Client: The site on my target, a thioredoxin from Ligilactobacillus salivarius, features a tryptophan in a loop. What does a minibinder need around it?

The target sequence is MYNYFRNYQYKKRIKKCEKLKEISIHQFKDLLNNEKKEFVLLGRPNCIYCRKYLPKIISSLEKNNISAYYLNVEEIPVEEGKEMFDKIKIEWLPSLIWIRSKNKVEILNTYSSSSAISLWLKGTLQLK

My starting binder is DEEEEEELAEAIEEAYEKMKEAAENGDESRIEWIYLQDKLSFNHPEYRKSRIARRFHRFLREAFREFLRRARQ

Consultant: That is the target's W92, flanked by E91 and L93. Every structure here is a model, and every verdict on binding comes from computation rather than measurement. Each mutant is compared with the parent sequence, meaning the best binder so far.

Client: The binder's loop residue P45 rests against the target's W92 and Y111. What does P45->F do?

Consultant: Predicted affinity is about the same. Phenylalanine keeps the Y111 contact but leaves W92, so the larger ring seems to add nothing useful.

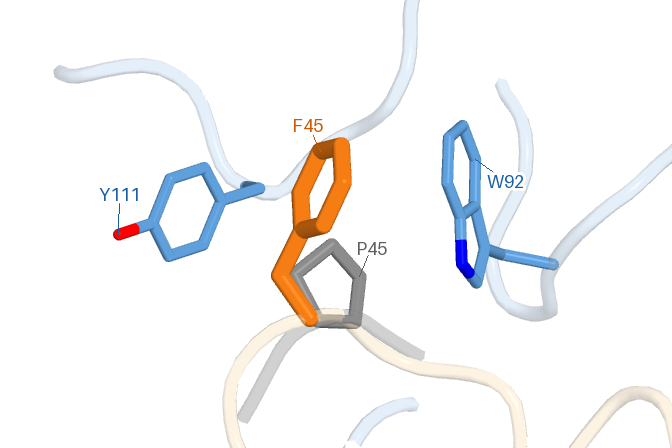
P45->F beside target W92 and Y111, with the old side chain gray, the new one orange and target residues blue. Throughout, dashed lines are the polar contacts of just the one model drawn; some don't hold up in repeat predictions, and the text doesn't count them.

Client: S41, in the binder's second helix, hydrogen-bonds to the target's R44 and touches C47. What about S41->G?

Consultant: The predicted effect is neutral. Glycine loses both contacts and only grazes the target's Y49 and L93, suggesting that the serine hydroxyl is dispensable here.

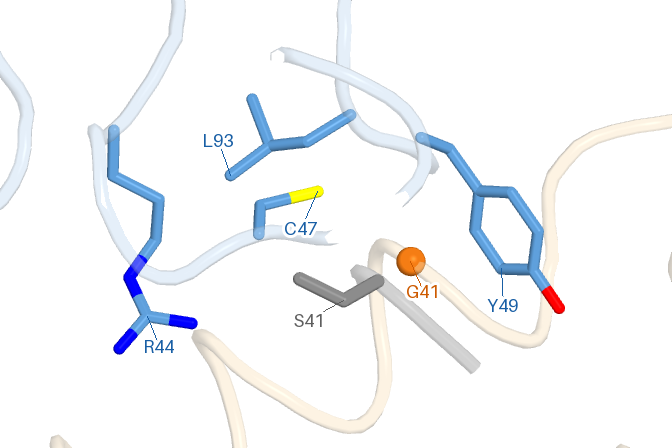
S41->G with target R44, C47, Y49 and L93.

Client: Earlier in that helix, R30 lies against the target's V78. And R30->W?

Consultant: Predicted affinity falls sharply, and the mutant cannot be placed reliably on the target. A rigid indole may not fit where a flexible arginine does, but there are no dependable contacts to confirm that.

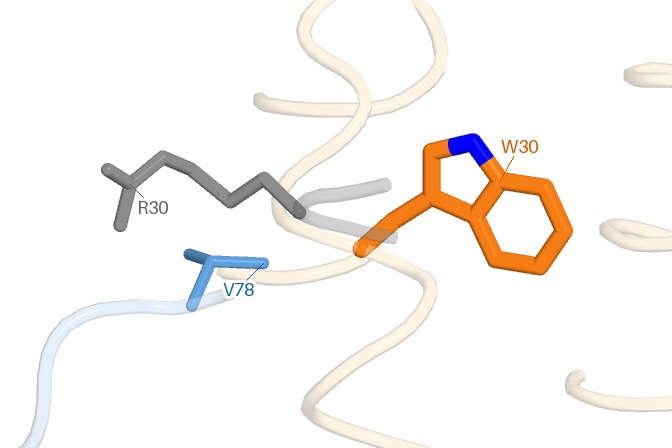
R30->W overlaid on the parent's pose, near target V78.

Client: How does P45->A fare, replacing the proline that meets the target's W92 and Y111?

Consultant: It scores level with the parent sequence in the predictions. Alanine still reaches Y111, though not W92, so the proline ring appears unnecessary.

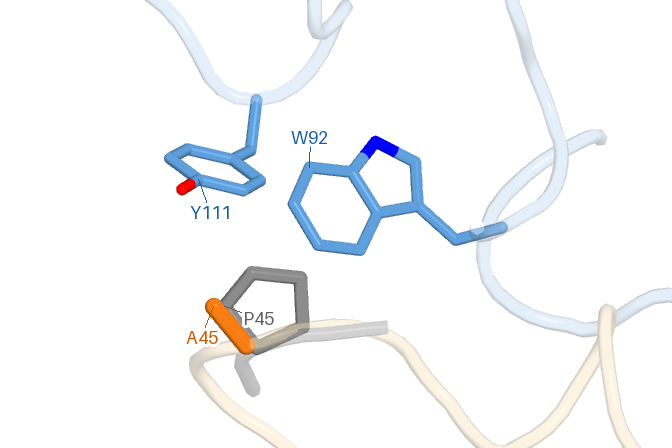
P45->A with target W92 and Y111.

Client: Next door, the binder's E46 touches the target's Y49, forms a salt bridge with K52 and hydrogen-bonds to Y53. What happens with E46->V?

Consultant: Predicted affinity holds steady. Valine retains only the Y49 contact. The polar links may be worth little, as often happens when water competes for them.

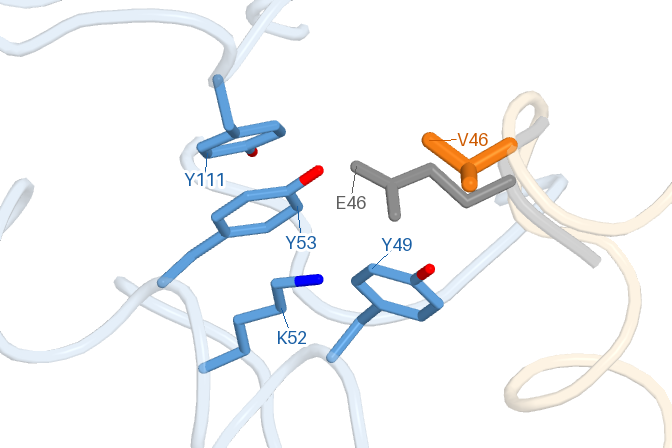
E46->V with target Y49, K52, Y53 and Y111.

Client: What if S41->R replaces the serine beside the target's R44 and C47?

Consultant: No real change in affinity is expected. Arginine touches the target's N46 and C47 and hydrogen-bonds to the N46 backbone, but brings positive charge near R44. The binder's first helix also sheds some contacts, so gains and costs may cancel.

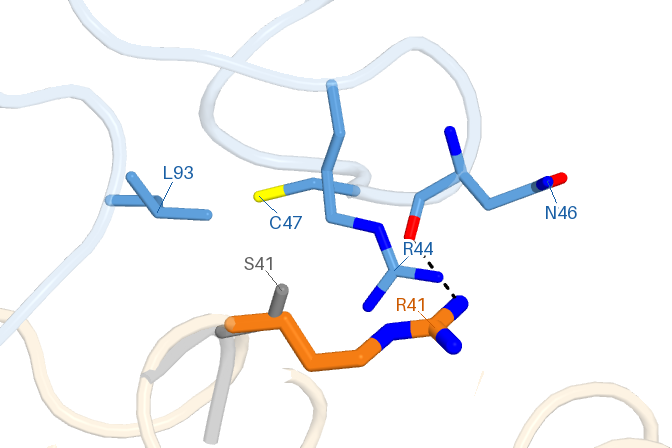
S41->R with target R44, N46, C47 and L93.

Client: And E46->F, for the glutamate contacting the target's Y49, K52 and Y53?

Consultant: Again the predicted effect is neutral. Like valine, phenylalanine holds on to Y49 alone, so in this arrangement neither charge nor size seems decisive.

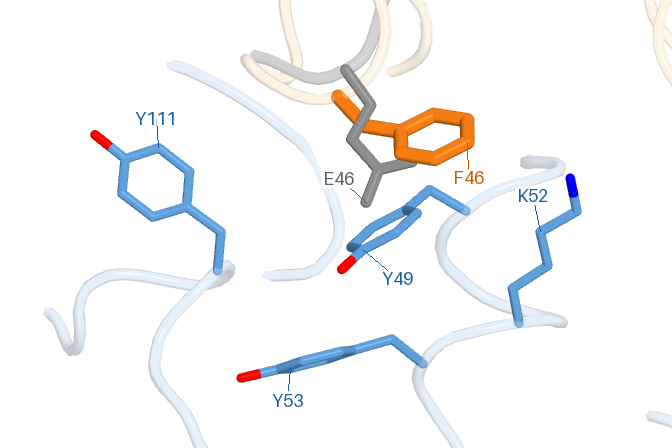
E46->F with target Y49, K52, Y53 and Y111.

Client: What does P45->L make of the spot by the target's W92 and Y111?

Consultant: Predicted affinity hardly moves. Leucine touches just Y111. The binder's H44 gains a hydrogen bond to the target's Y53 while its E46 loses the K52 salt bridge, apparently an even trade.

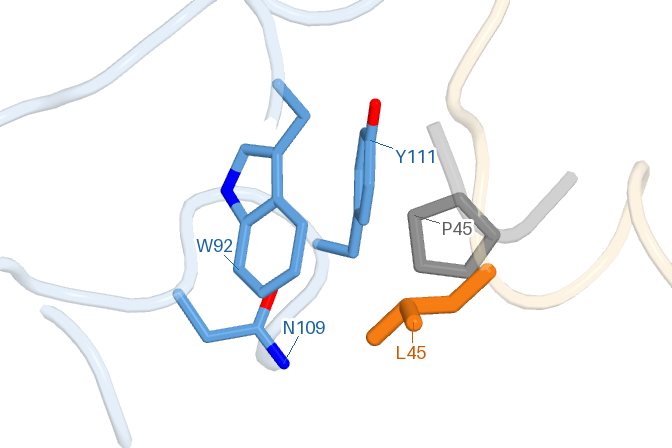
P45->L with target W92, N109 and Y111.

Client: The binder's L40, in the second helix, nestles against the target's F85, I90, E91, W92 and L93, and shares a backbone hydrogen bond with L93. What about L40->E?

Consultant: Predicted affinity decreases. Glutamate touches only F85 and E91, and the backbone bond is gone. A negative charge probably sits poorly in this largely hydrophobic patch, next to the acidic E91.

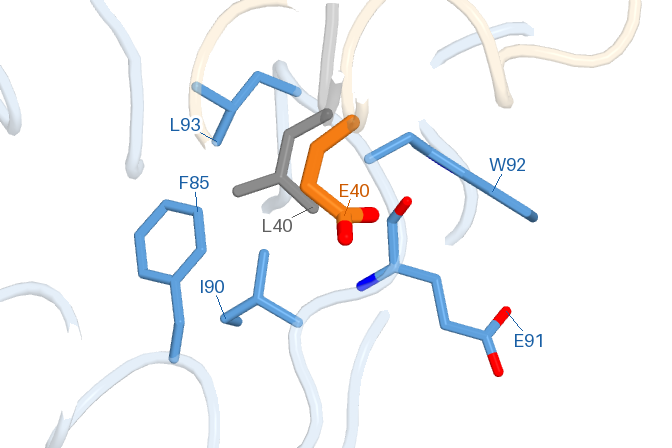
L40->E with target F85, I90, E91, W92 and L93.

Client: N43, in the binder's loop, hydrogen-bonds to the backbone of the target's E91. How does N43->F compare?

Consultant: Its predicted affinity matches that of the parent sequence. Phenylalanine cannot make that bond and merely brushes the target's W92, so the bond looks optional.

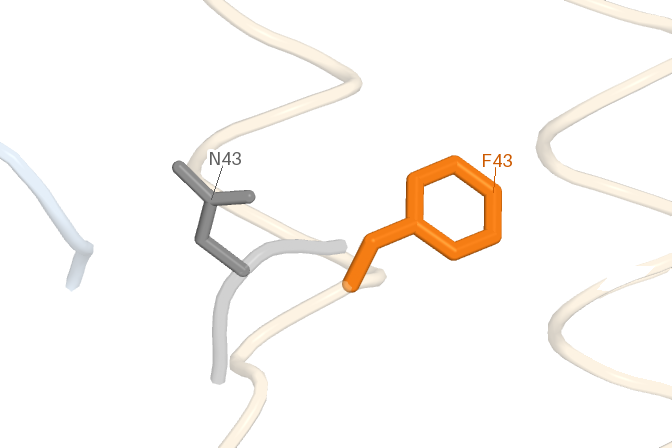
N43->F, with the old binder overlaid on the new pose.

Client: Does P45->M differ from proline, with its contacts to the target's W92 and Y111?

Consultant: Predicted affinity is essentially unchanged. Methionine keeps only Y111, as phenylalanine, alanine and leucine do. The position seems indifferent to the size of a nonpolar side chain.

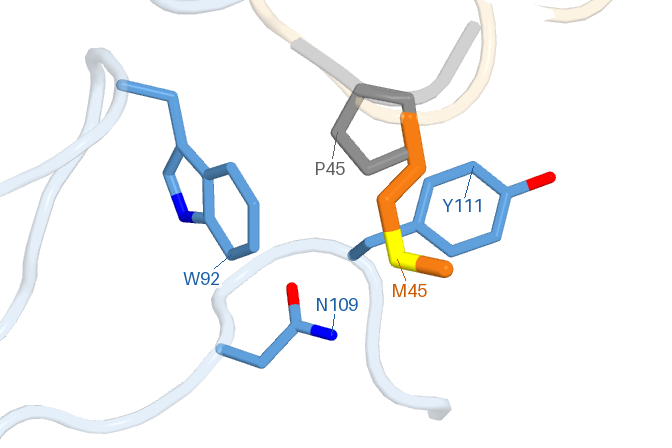
P45->M with target W92, N109 and Y111.

Client: W33, on the binder's second helix, covers the target's V78, G81, K82 and F85 and hydrogen-bonds to the I76 backbone. What follows from W33->T?

Consultant: That swap is expected to reduce affinity. Threonine scarcely reaches V78, and the binder's R30 loses its own contact there. The broad indole probably fills the space over the target's glycine, which a short side chain leaves open.

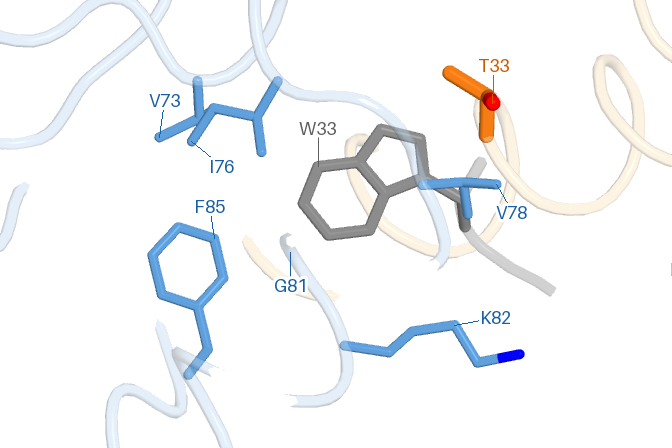
W33->T with target V73, I76, V78, G81, K82 and F85.

Client: In the same helix, D38 forms a salt bridge with the target's R44. And D38->V?

Consultant: The predicted effect is negligible. Valine makes only glancing contact with R44. The bridge may be expendable because the binder's Q37 and S41 also engage that arginine.

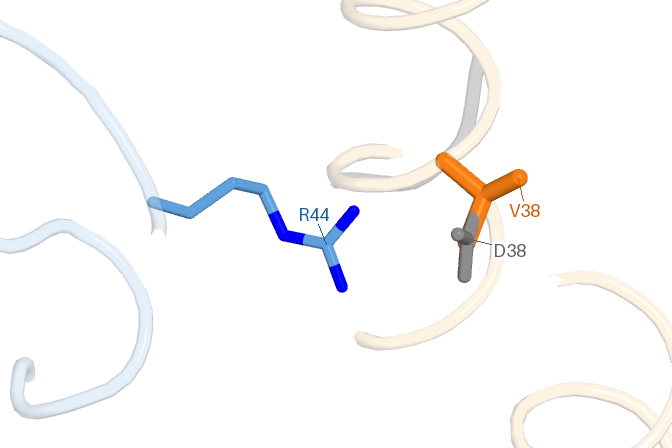
D38->V with target R44.

Client: What about L40->A, for the leucine that touches the target's F85 and I90 through L93?

Consultant: Predicted affinity rises greatly, and this mutant becomes the parent sequence. Alanine gives up F85, I90 and E91 but keeps W92, L93 and the backbone hydrogen bond. Leucine may be too bulky for the helix to settle comfortably, whereas alanine is small, favors helices and avoids glutamate's charge. The contacts alone do not explain so large a gain.

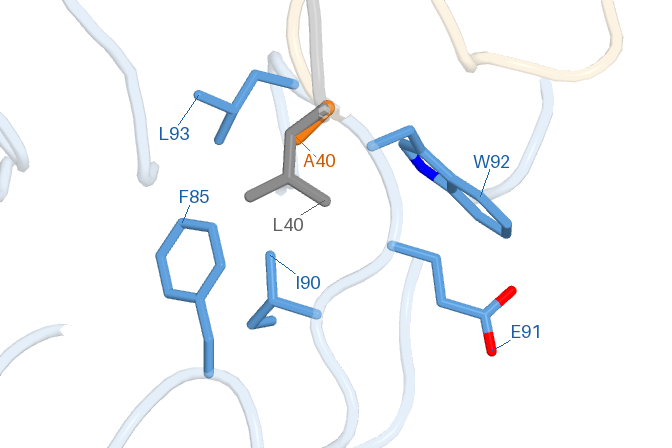
L40->A with target F85, I90, E91, W92 and L93.

Client: On that new parent, S29 in the second helix hydrogen-bonds to the target's E79 and K82. What does S29->N do?

Consultant: The predicted effect is negative. Asparagine keeps the bond to K82 but loses E79. Serine's compact hydroxyl, both donor and acceptor, may be better placed to link these opposite charges.

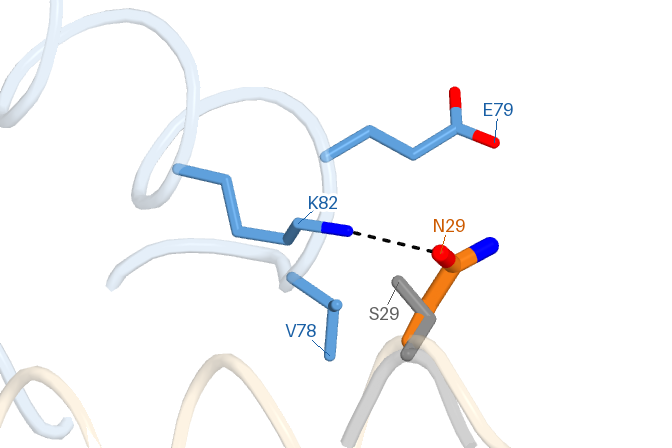
S29->N with target V78, E79 and K82.

Client: Serine 41 of the binder still contacts the target's R44 and C47. How does S41->R fare alongside A40?

Consultant: Here predicted affinity decreases steeply, and no trustworthy bound arrangement emerges. The same swap is neutral alongside L40. Perhaps the fit with alanine leaves arginine less room to avoid the target's R44, though that is conjecture. A tolerated swap need not stay tolerated when its neighbor changes.

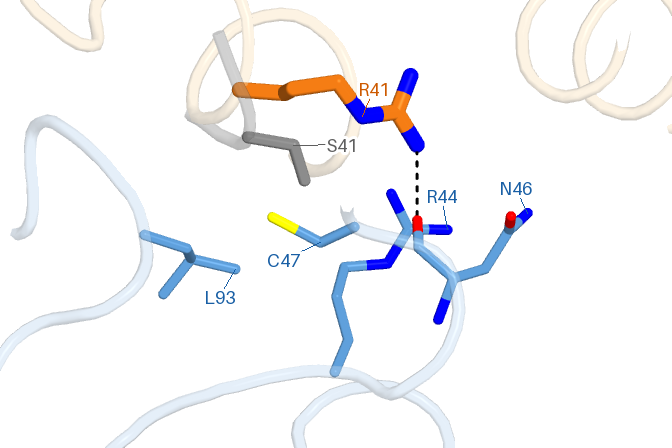
S41->R with target R44, N46, C47 and L93.

Client: The binder's loop residue H44 now lies against the target's W92 and Y111. What about H44->I?

Consultant: Predicted affinity increases, so H44->I is carried forward with L40->A in the parent sequence. Isoleucine keeps W92 and exchanges Y111 for Y49 and Y53. A branched hydrocarbon probably suits this aromatic cluster better than a polar imidazole does.

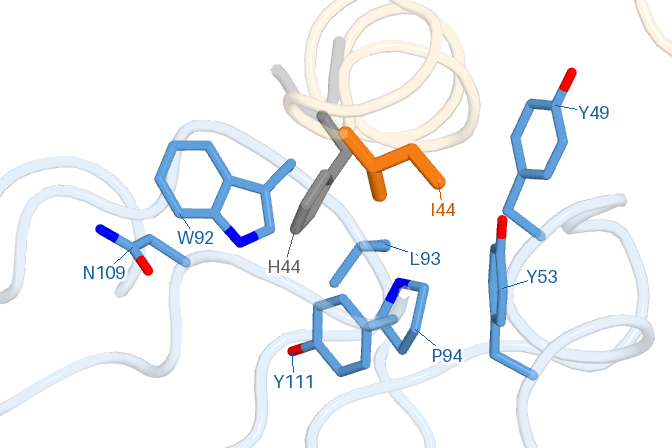
H44->I with target Y49, Y53, W92, L93, P94, N109 and Y111.

Client: In the binder's first helix, E4 touches the target's I48 and Y49 and forms a salt bridge with K52. And E4->K?

Consultant: Predicted affinity stays roughly where it is. Lysine keeps only I48. Since even reversing the charge is tolerated, this bridge probably contributes little.

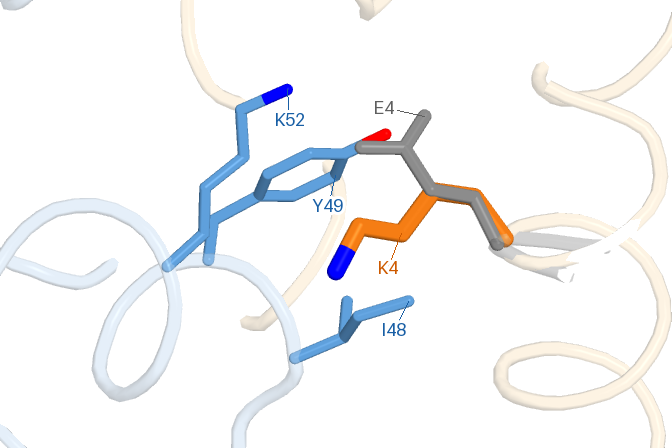
E4->K with target I48, Y49 and K52.

Client: In this parent, the binder's E46 has different partners. It touches the target's T110 and Y111, and hydrogen-bonds to T110 and the backbones of Y111 and S112. What does E46->Y do?

Consultant: The mutant scores below the parent sequence in predicted affinity. Tyrosine finds no lasting contact, and the binder's I44 comes away from the target's W92. Valine and phenylalanine are neutral in the starting binder, where glutamate faces K52. Here its carboxylate seems more valuable, accepting backbone hydrogen bonds that tyrosine does not replace.

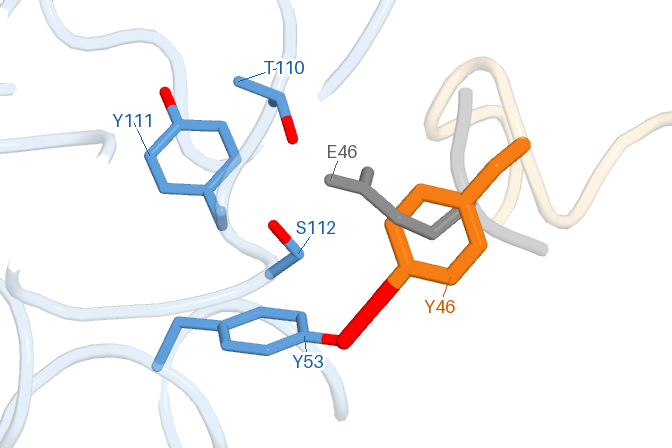
E46->Y with target Y53, T110, Y111 and S112.

Client: Which design comes out best overall?

Consultant: The one carrying L40->A + H44->I. Its predicted affinity is far above that of the starting binder, and its interface is modelled with confidence.

Its sequence is DEEEEEELAEAIEEAYEKMKEAAENGDESRIEWIYLQDKASFNIPEYRKSRIARRFHRFLREAFREFLRRARQ

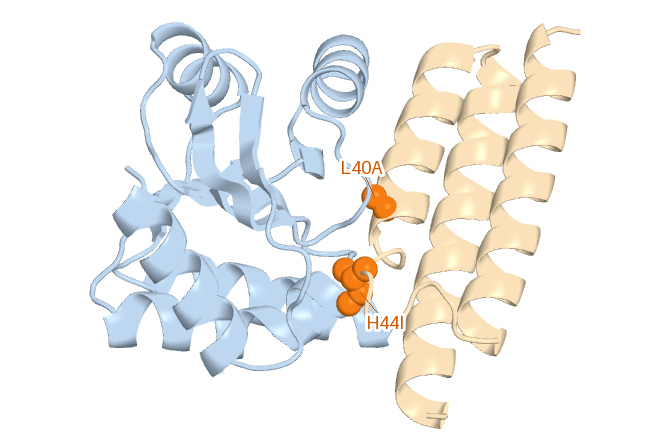
The whole final complex, with the target pale blue, the binder pale orange and the side chains that differ from the start as orange spheres.

Client: So what does this target want from a binder?

Consultant: The predictions favor a compact, nonpolar fit around the target's W92. That means alanine at binder position 40, with its backbone bonded to the target's L93, and isoleucine at 44 among the target's Y49, Y53 and W92. They also favor a broad tryptophan at 33 over the target's V78, G81, K82 and F85, with the binder's R30 retained beside V78.

The preferred polar groups are serine at 29, linking the target's E79 and K82, and glutamate at 46 once it meets the target's T110 to S112. Binder positions 38, 43 and 45 appear forgiving in the starting design, as does position 4 in the final one.

The models argue against negative charge at 40, a short side chain at 33, tryptophan at 30 and asparagine at 29. With A40 in place, they also disfavor arginine at 41 and, in the final loop, tyrosine at 46.